Designing a minibinder against a lambda repressor-like DNA-binding protein

The target is a lambda repressor-like DNA-binding protein.

Target sequence: MQTLAEIIKEYRSEHNLSLREFSNLCGVSHTYIDKIEKNRDPRNGKAVEPTLDMLEKMSFGLNLTLKELLTKLGKIQPNTQQDDELLKKVNSKEDNEVNELINRLASLDSDDKNAIKKMIDNAYYKAVNTKKE

Starting binder: MSEEERRKDIKTGAQYIALVAVYDFIEERKKEGKEATNEELRNVFNKAFRKYRFMLVTGEIDVETFMKDIRANEREFRKLQ

Backbone model:
Amino acid sequence: MQTLAEIIKEYRSEHNLSLREFSNLCGVSHTYIDKIEKNRDPRNGKAVEPTLDMLEKMSFGLNLTLKELLTKLGKIQPNTQQDDELLKKVNSKEDNEVNELINRLASLDSDDKNAIKKMIDNAYYKAVNTKKE
Amino acid sequence: MSEEERRKDIKTGAQYIALVAVYDFIEERKKEGKEATNEELRNVFNKAFRKYRFMLVTGEIDVETFMKDIRANEREFRKLQ
């Protein structure tokens, strides 16, 4: 179990990211990330407790799912369906988004699936070979 | 473009690449005479999504180049909205 401050500091150090760079990846203010890393609100000296929405934004910047971040923080237990309302909400949201995308793919006929795959593969190839020297 | 547009494009791009991973997994299971479970498909999706989202964030996959091609084929990709 790690604190959010520890997770962010380790990630930024590992990837050589400034506070501002990391805040931009998250879509969260630089000031707020600073408060999280210091684990203090400078206005009252108390620990900063992010909302679920803020944790979701920070998970994006940390390259984690929200569920993975909550597990690292010790706020949920992996592979448990205990009657924790937080775990239920997180599982339902993540599963619904993914299920909808998979269902959209599955609803396409073979020709459409193959065409979409080819277009994505081609776009990927171009995008990884974009070099400006 | 705006940072918000960039983040949306990164999410969309990672989702599309992850869907290809799902498609490939389904096709491999078909060749083995097996059916993929919904849980397996979600796991494949989530693993691929995380990998490719990071590559888009770091610029290893250039999101502007990738999404330009996607938008050039808007008719087909609208089916995935």
């Amino acid at each position: 179990m790690q604190t959010l401050a520890e997770i962010i500091k380790e990630y930024r150090s590992e990837h050589n990211l400034s506070l501002r760079e990391f805040s931009n990846l998250c879509g969260v203010s630089h000031t707020y990330i600073d408060k999280i890393e210091k684990n203090r609100d400078p206005r009252n000296g108390k620990a900063v407790e992010p909302t679920l929405d803020m944790l979701e934004k920070m998970s994006f910047g940390l390259n984690l799912t929200l569920k993975e971040l909550l597990t690292k923080l010790g706020k949920i237990q992996p592979n448990t369906q205990q009657d924790d309302e937080l775990l239920k909400k997180v599982n339902s949201k993540e599963d619904n988004e993914v299920n909808e995308l998979i269902n959209r793919l599955a609803s396409l006929d073979s020709d459409d699936k193959n065409a979409i795959k080819k277009m994505i593969d081609n776009a990927y190839y171009k995008a990884v070979n974009t070099k400006k020297e | 473009m705006s940072e918000e547009e960039r983040r949306k494009d990164i999410k969309t791009g990672a989702q599309y690449i992850a869907l290809v991973a799902v498609y490939d997994f389904i096709e491999e299971r078909k060749k083995e005479g097996k059916e993929a479970t919904n849980e397996e498909l979600r796991n494949v999706f989530n693993k691929a999504f995380r990998k490719y989202r990071f590559m888009l964030v770091t610029g290893e996959i250039d999101v502007e180049t990738f999404m330009k091609d996607i938008r050039a084929n808007e008719r087909e990709f609208r089916k995935l909205q």

All structures and binding outcomes described here are computed, not measured.

1. With Y23A+L80I, the candidate is expected to bind about as well as the starting design, which is kept. In binder helix 1, alanine gives up Tyr23's packing against target Lys113 and Lys117 and its hydrogen bond to target Asn114. In helix 3, Ile80 trades target Leu105 for Leu108. Binder Val22 picks up target Leu105, perhaps offsetting the losses.

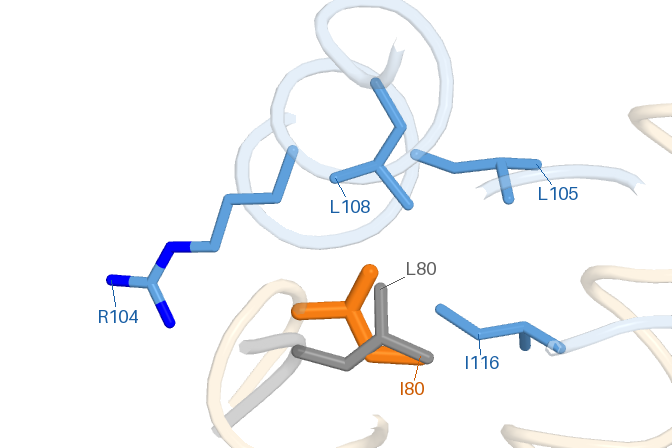
L80I, with the old side chain gray, the new one orange, and target Arg104, Leu105, Leu108 and Ile116 blue. The close-ups each come from a single predicted structure, whose polar contacts are dashed; only those that persist from model to model count as bonds in the text.

2. F77W, in helix 3, leaves expected binding about the same and is not adopted. Binder Phe77 lies against target Ile116, Met119 and Ile120, whereas the bulkier tryptophan only grazes the methionine. Binder Ile70 now meets target Met119 and Ile120, which may compensate.

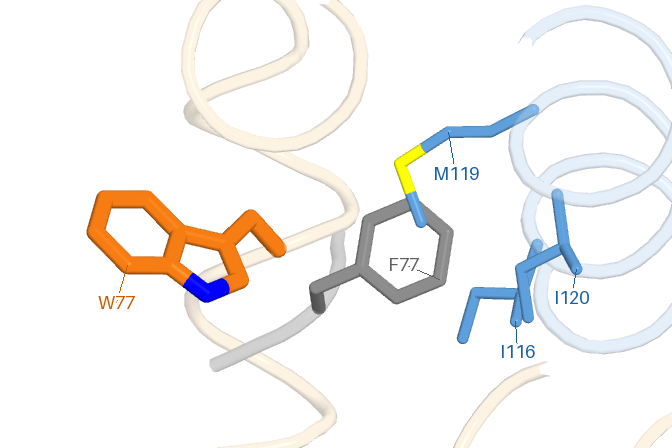
F77W beside target Ile116, Met119 and Ile120.

3. The F45K+F66M candidate is expected to be a far weaker binder. In helix 2, binder Phe45 covers target Val98 and Leu101; lysine keeps the leucine and forms a salt bridge with target Glu97. In helix 3, binder Phe66 rests on target Ile120, Ala123, Tyr124 and Ala127, a patch that methionine hardly reaches. Removing aromatic rings from hydrophobic surfaces is the likely cost, though neither substitution is tested alone.

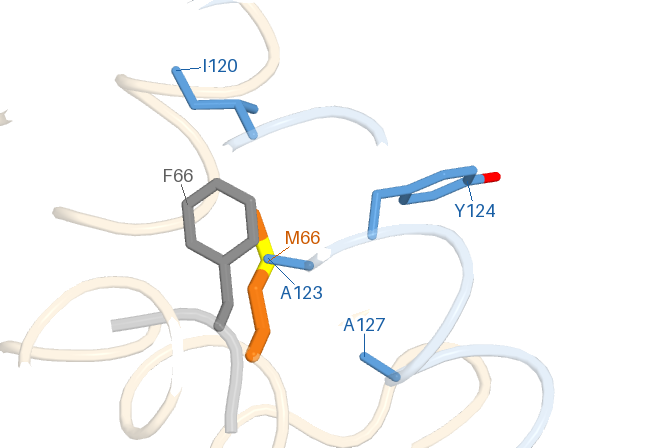
F66M with target Ile120, Ala123, Tyr124 and Ala127.

4. D62R is expected to make the binder neither stronger nor weaker. This loop position hydrogen-bonds to target Ala127 backbone to backbone, which may explain why it tolerates a charge reversal. Arginine adds packing against target Thr130, while binder Thr65 loses its hydrogen bond to that residue.

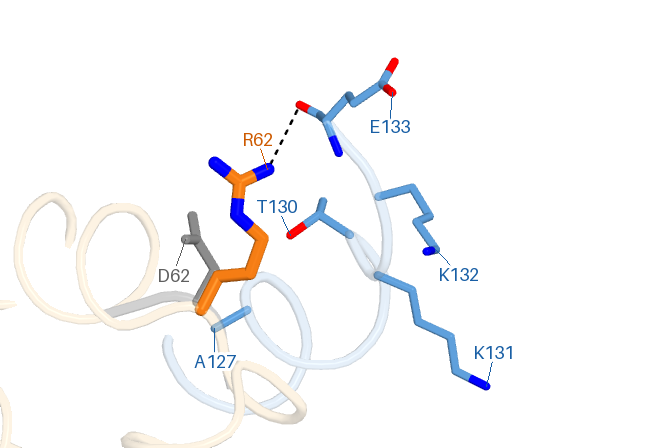
D62R near target Ala127, Thr130 and Lys131.

5. F77Y yields a binder of similar expected strength. Like tryptophan, tyrosine gives up the snug fit against target Ile116, Met119 and Ile120, and binder Ile70 again takes over part of that surface.

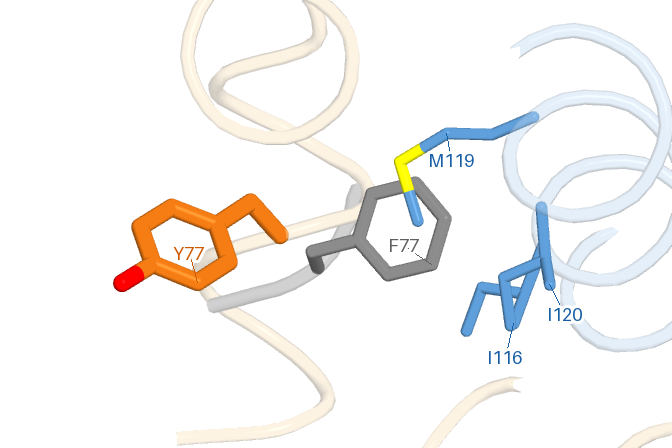
F77Y beside target Ile116, Met119 and Ile120.

6. Expected binding holds steady with I10L+L41Y. Binder Leu10, in helix 1, meets target Phe60 more fully than isoleucine does, and Tyr41, in helix 2, takes over leucine's contact with target Ile102. Both largely preserve the local hydrophobic character.

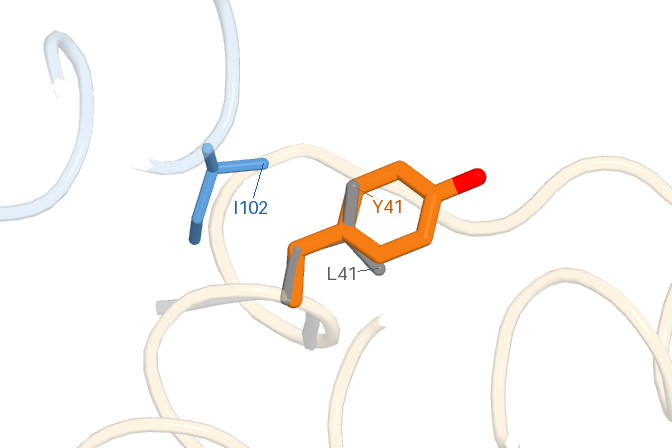
L41Y next to target Ile102.

7. F54P+T65I is also expected to give a comparable binder. Proline in helix 2 removes binder Phe54's contact with target His15. In helix 3, binder Ile65 still lies against target Lys126 and Ala127 but, lacking a hydroxyl, replaces the hydrogen bond to target Thr130 with packing.

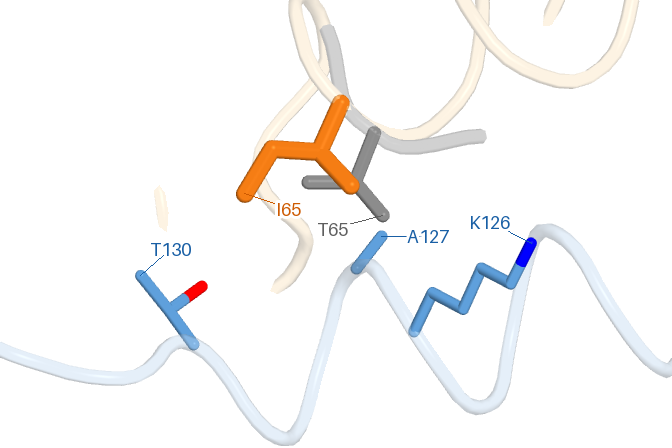
T65I with target Lys126, Ala127 and Thr130.

8. For V20L+E76R, little change in binding is expected. Binder Leu20, in helix 1, touches target Lys117 and Ile120 just as valine does. In helix 3, Arg76 keeps target Met119 and adds Ala115 and a salt bridge to Asp112. Exposed salt bridges often gain little over contact with water, which may apply here.

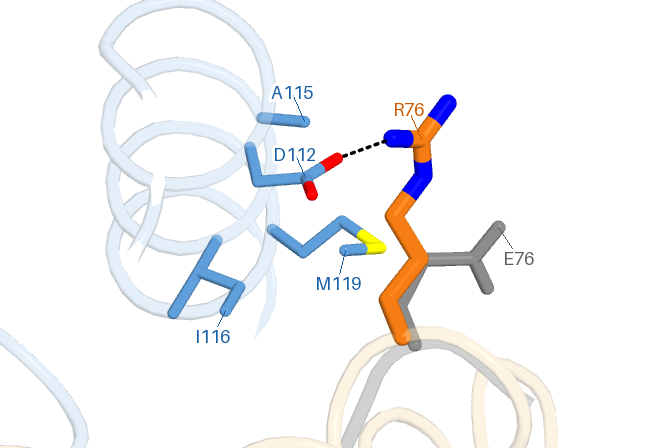
E76R among target Asp112, Ala115, Ile116 and Met119.

9. The R7Q candidate is expected to bind about equally well, so the starting sequence remains the best design so far. In helix 1, glutamine stays against target Gly27 but loses arginine's hydrogen bond to the backbone of target Asn24. That bond appears dispensable, although new helix 2 contacts with target Phe60 may compensate.

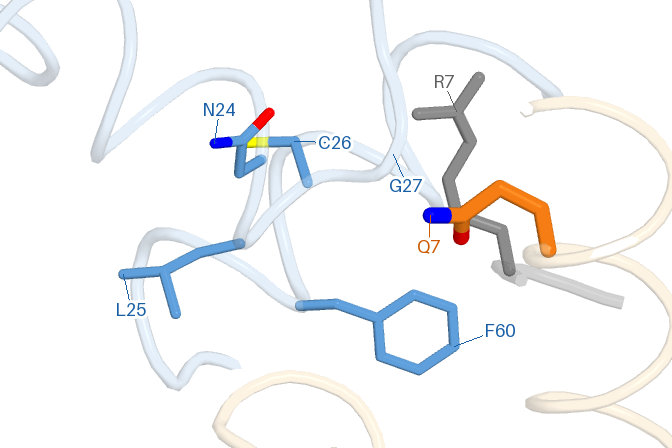
R7Q near target Asn24, Gly27 and Phe60.

10. R50S+R53K is expected to give a stronger binder, and both helix 2 substitutions are carried forward. Binder Ser50 loses arginine's salt bridge with target Glu68, but keeps the backbone hydrogen bond to target Asn63 and adds one from its side chain. Binder Lys53 hydrogen-bonds to the backbone of target Phe60 instead of to Asn63, and packs against both. Shorter polar side chains may fit this site better, though the credit cannot be divided.

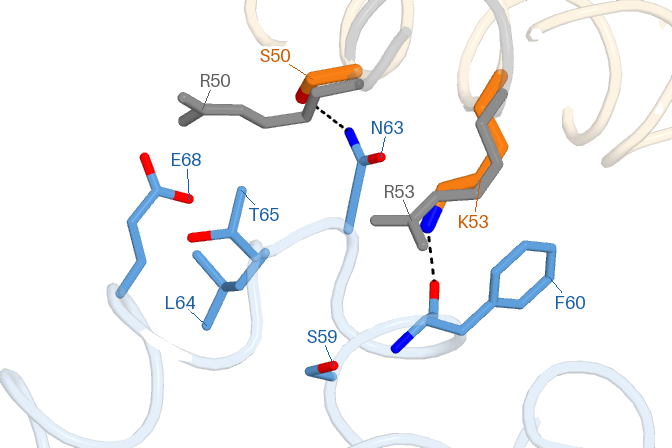
R50S+R53K with target Phe60, Asn63 and Glu68.

11. With E3K+D69E, the candidate is expected to be a weaker binder than the best design so far. Binder Lys3, in helix 1, adds a hydrogen bond to target Ser23. In helix 3, the longer Glu69 keeps the salt bridge to target Lys126 but loses aspartate's hydrogen bond to target Asn122. Binder Arg42 also loses its salt bridge to target Asp95. Either loss could contribute.

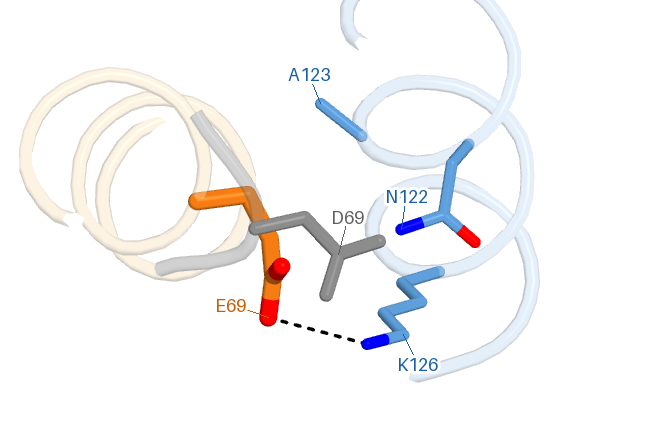
D69E beside target Asn122, Ala123 and Lys126.

12. A weaker binder is expected from R7A+R42P. Alanine abandons binder Arg7's contacts with target Asn24, Gly27 and Phe60. In helix 2, proline cannot supply Arg42's salt bridge to target Asp95 or its hydrogen bond to target Asn99, and may strain the helix. The whole binder shifts on the target.

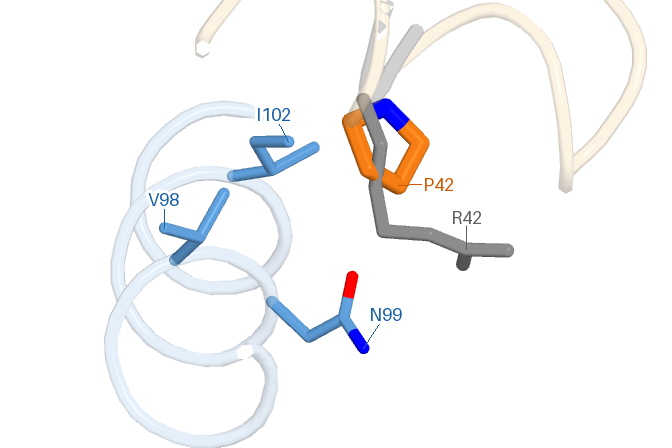
R42P near target Val98, Asn99 and Ile102, with the old binder overlaid on the new pose.

13. R7L alone is expected to produce a weaker binder. The pose again shifts, leaving binder Leu7 against target Leu86 and Lys89, while contacts with target Asn24, Phe60 and Asn63 are lost. Since glutamine is tolerated, a long polar side chain, charged or not, may help position helix 1.

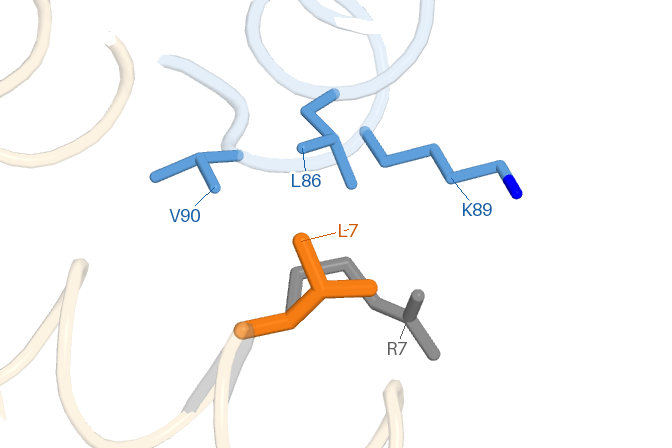
R7L near target Leu86, Lys89 and Val90, with the old binder overlaid on the new pose.

14. The F54E candidate is expected to be a stronger binder and becomes the best design so far. In helix 2, binder Phe54 leans on target His15 and Asn63, whereas glutamate only brushes these and target Tyr11. Elsewhere, binder Phe49 reaches target Phe60, and the backbone of binder Gln81 hydrogen-bonds to target Arg104. The contacts at position 54 itself do not explain the gain.

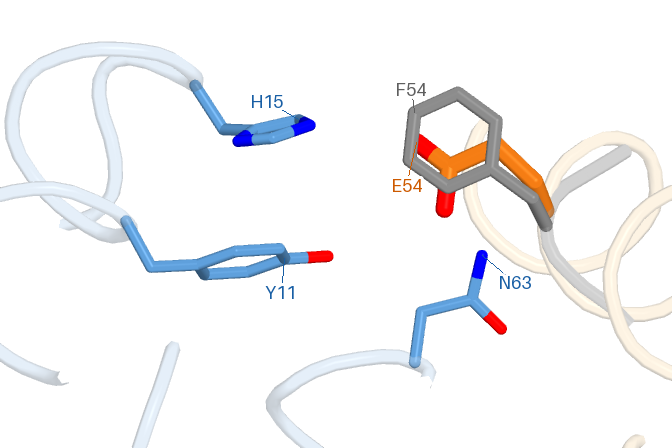
F54E with target Tyr11, His15 and Asn63.

15. L80V makes no clear difference to expected binding and is set aside. At the end of helix 3, the smaller valine loosens leucine's packing against target Leu105 and Ile116. Together with the earlier isoleucine, this suggests some freedom in side-chain size and shape here.

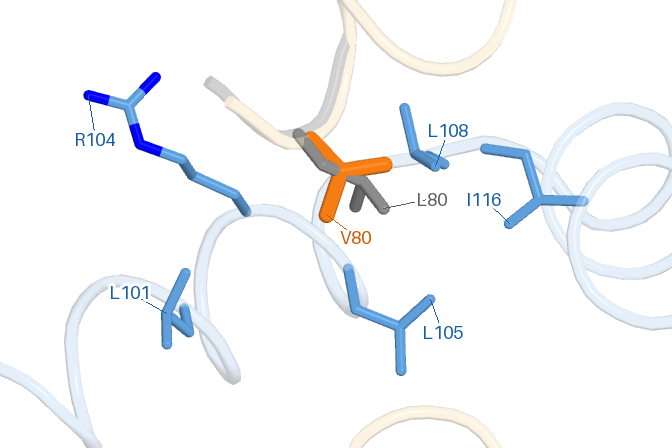
L80V among target Arg104, Leu105, Leu108 and Ile116.

16. R42N is expected to make a weaker binder. Asparagine in helix 2 retains the packing against target Val98 and the hydrogen bond to target Asn99 but, being short and neutral, loses target Asp95. This points to arginine's salt bridge as important, in agreement with the proline candidate.

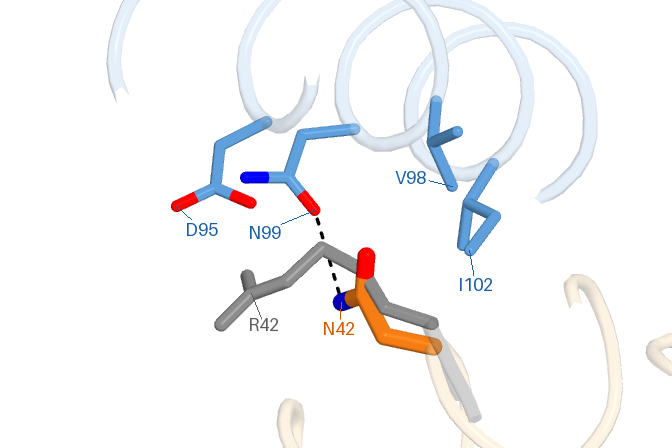
R42N beside target Asp95, Val98 and Asn99.

17. With I17F+N46Y, a stronger binder is expected, and both substitutions are kept. In helix 1, binder Phe17 settles against target Ile120 and Tyr124, which isoleucine scarcely reaches. In helix 2, binder Tyr46 keeps asparagine's contact with target Thr65, adds target Glu94 and Val98, and hydrogen-bonds to target Asp95. The larger rings probably fill spare room at the interface, though their separate contributions are unknown.

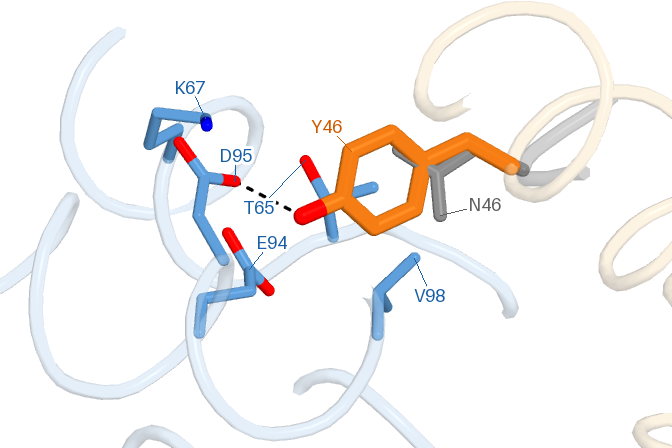
N46Y with target Thr65, Glu94, Asp95 and Val98.

The best design overall carries I17F+N46Y+R50S+R53K+F54E and is expected to be a far stronger binder than the starting design, with a confidently predicted interface.

Final binder: MSEEERRKDIKTGAQYFALVAVYDFIEERKKEGKEATNEELRNVFYKAFSKYKEMLVTGEIDVETFMKDIRANEREFRKLQ

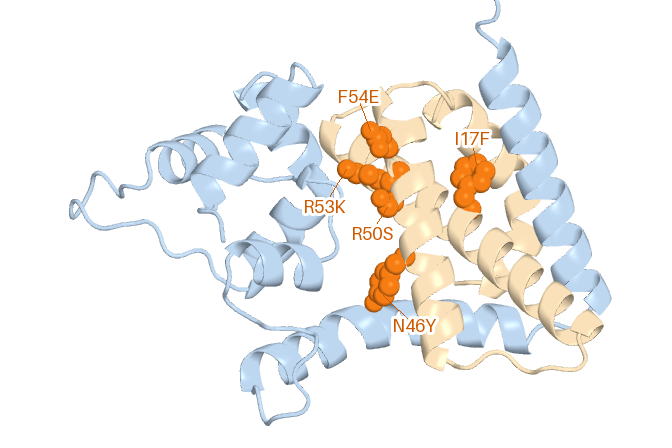
The final complex, with the target pale blue, the binder pale orange and the substituted side chains as orange spheres.

For this target, the predictions favor broad hydrophobic coverage. Binder Leu19 and Phe45 cover the patch around target Leu101 and Ile102, while binder Phe17 and Phe66 cover target Ile120 and Tyr124. The favored pattern has aromatic rings at binder positions 17, 45, 46 and 66, although the evidence comes from paired substitutions.

Around that core, the predictions favor arginine at binder position 42 to pair with target Asp95, and a long polar side chain at position 7. They also favor binder Ser50 together with Lys53 beside target Phe60 and Asn63, and glutamate at binder position 54. Binder positions 62, 77 and 80 tolerate the alternatives tried.

The predictions argue against replacing binder Phe45 and Phe66 together, shortening Arg42, placing a nonpolar residue at position 7, or introducing E3K+D69E.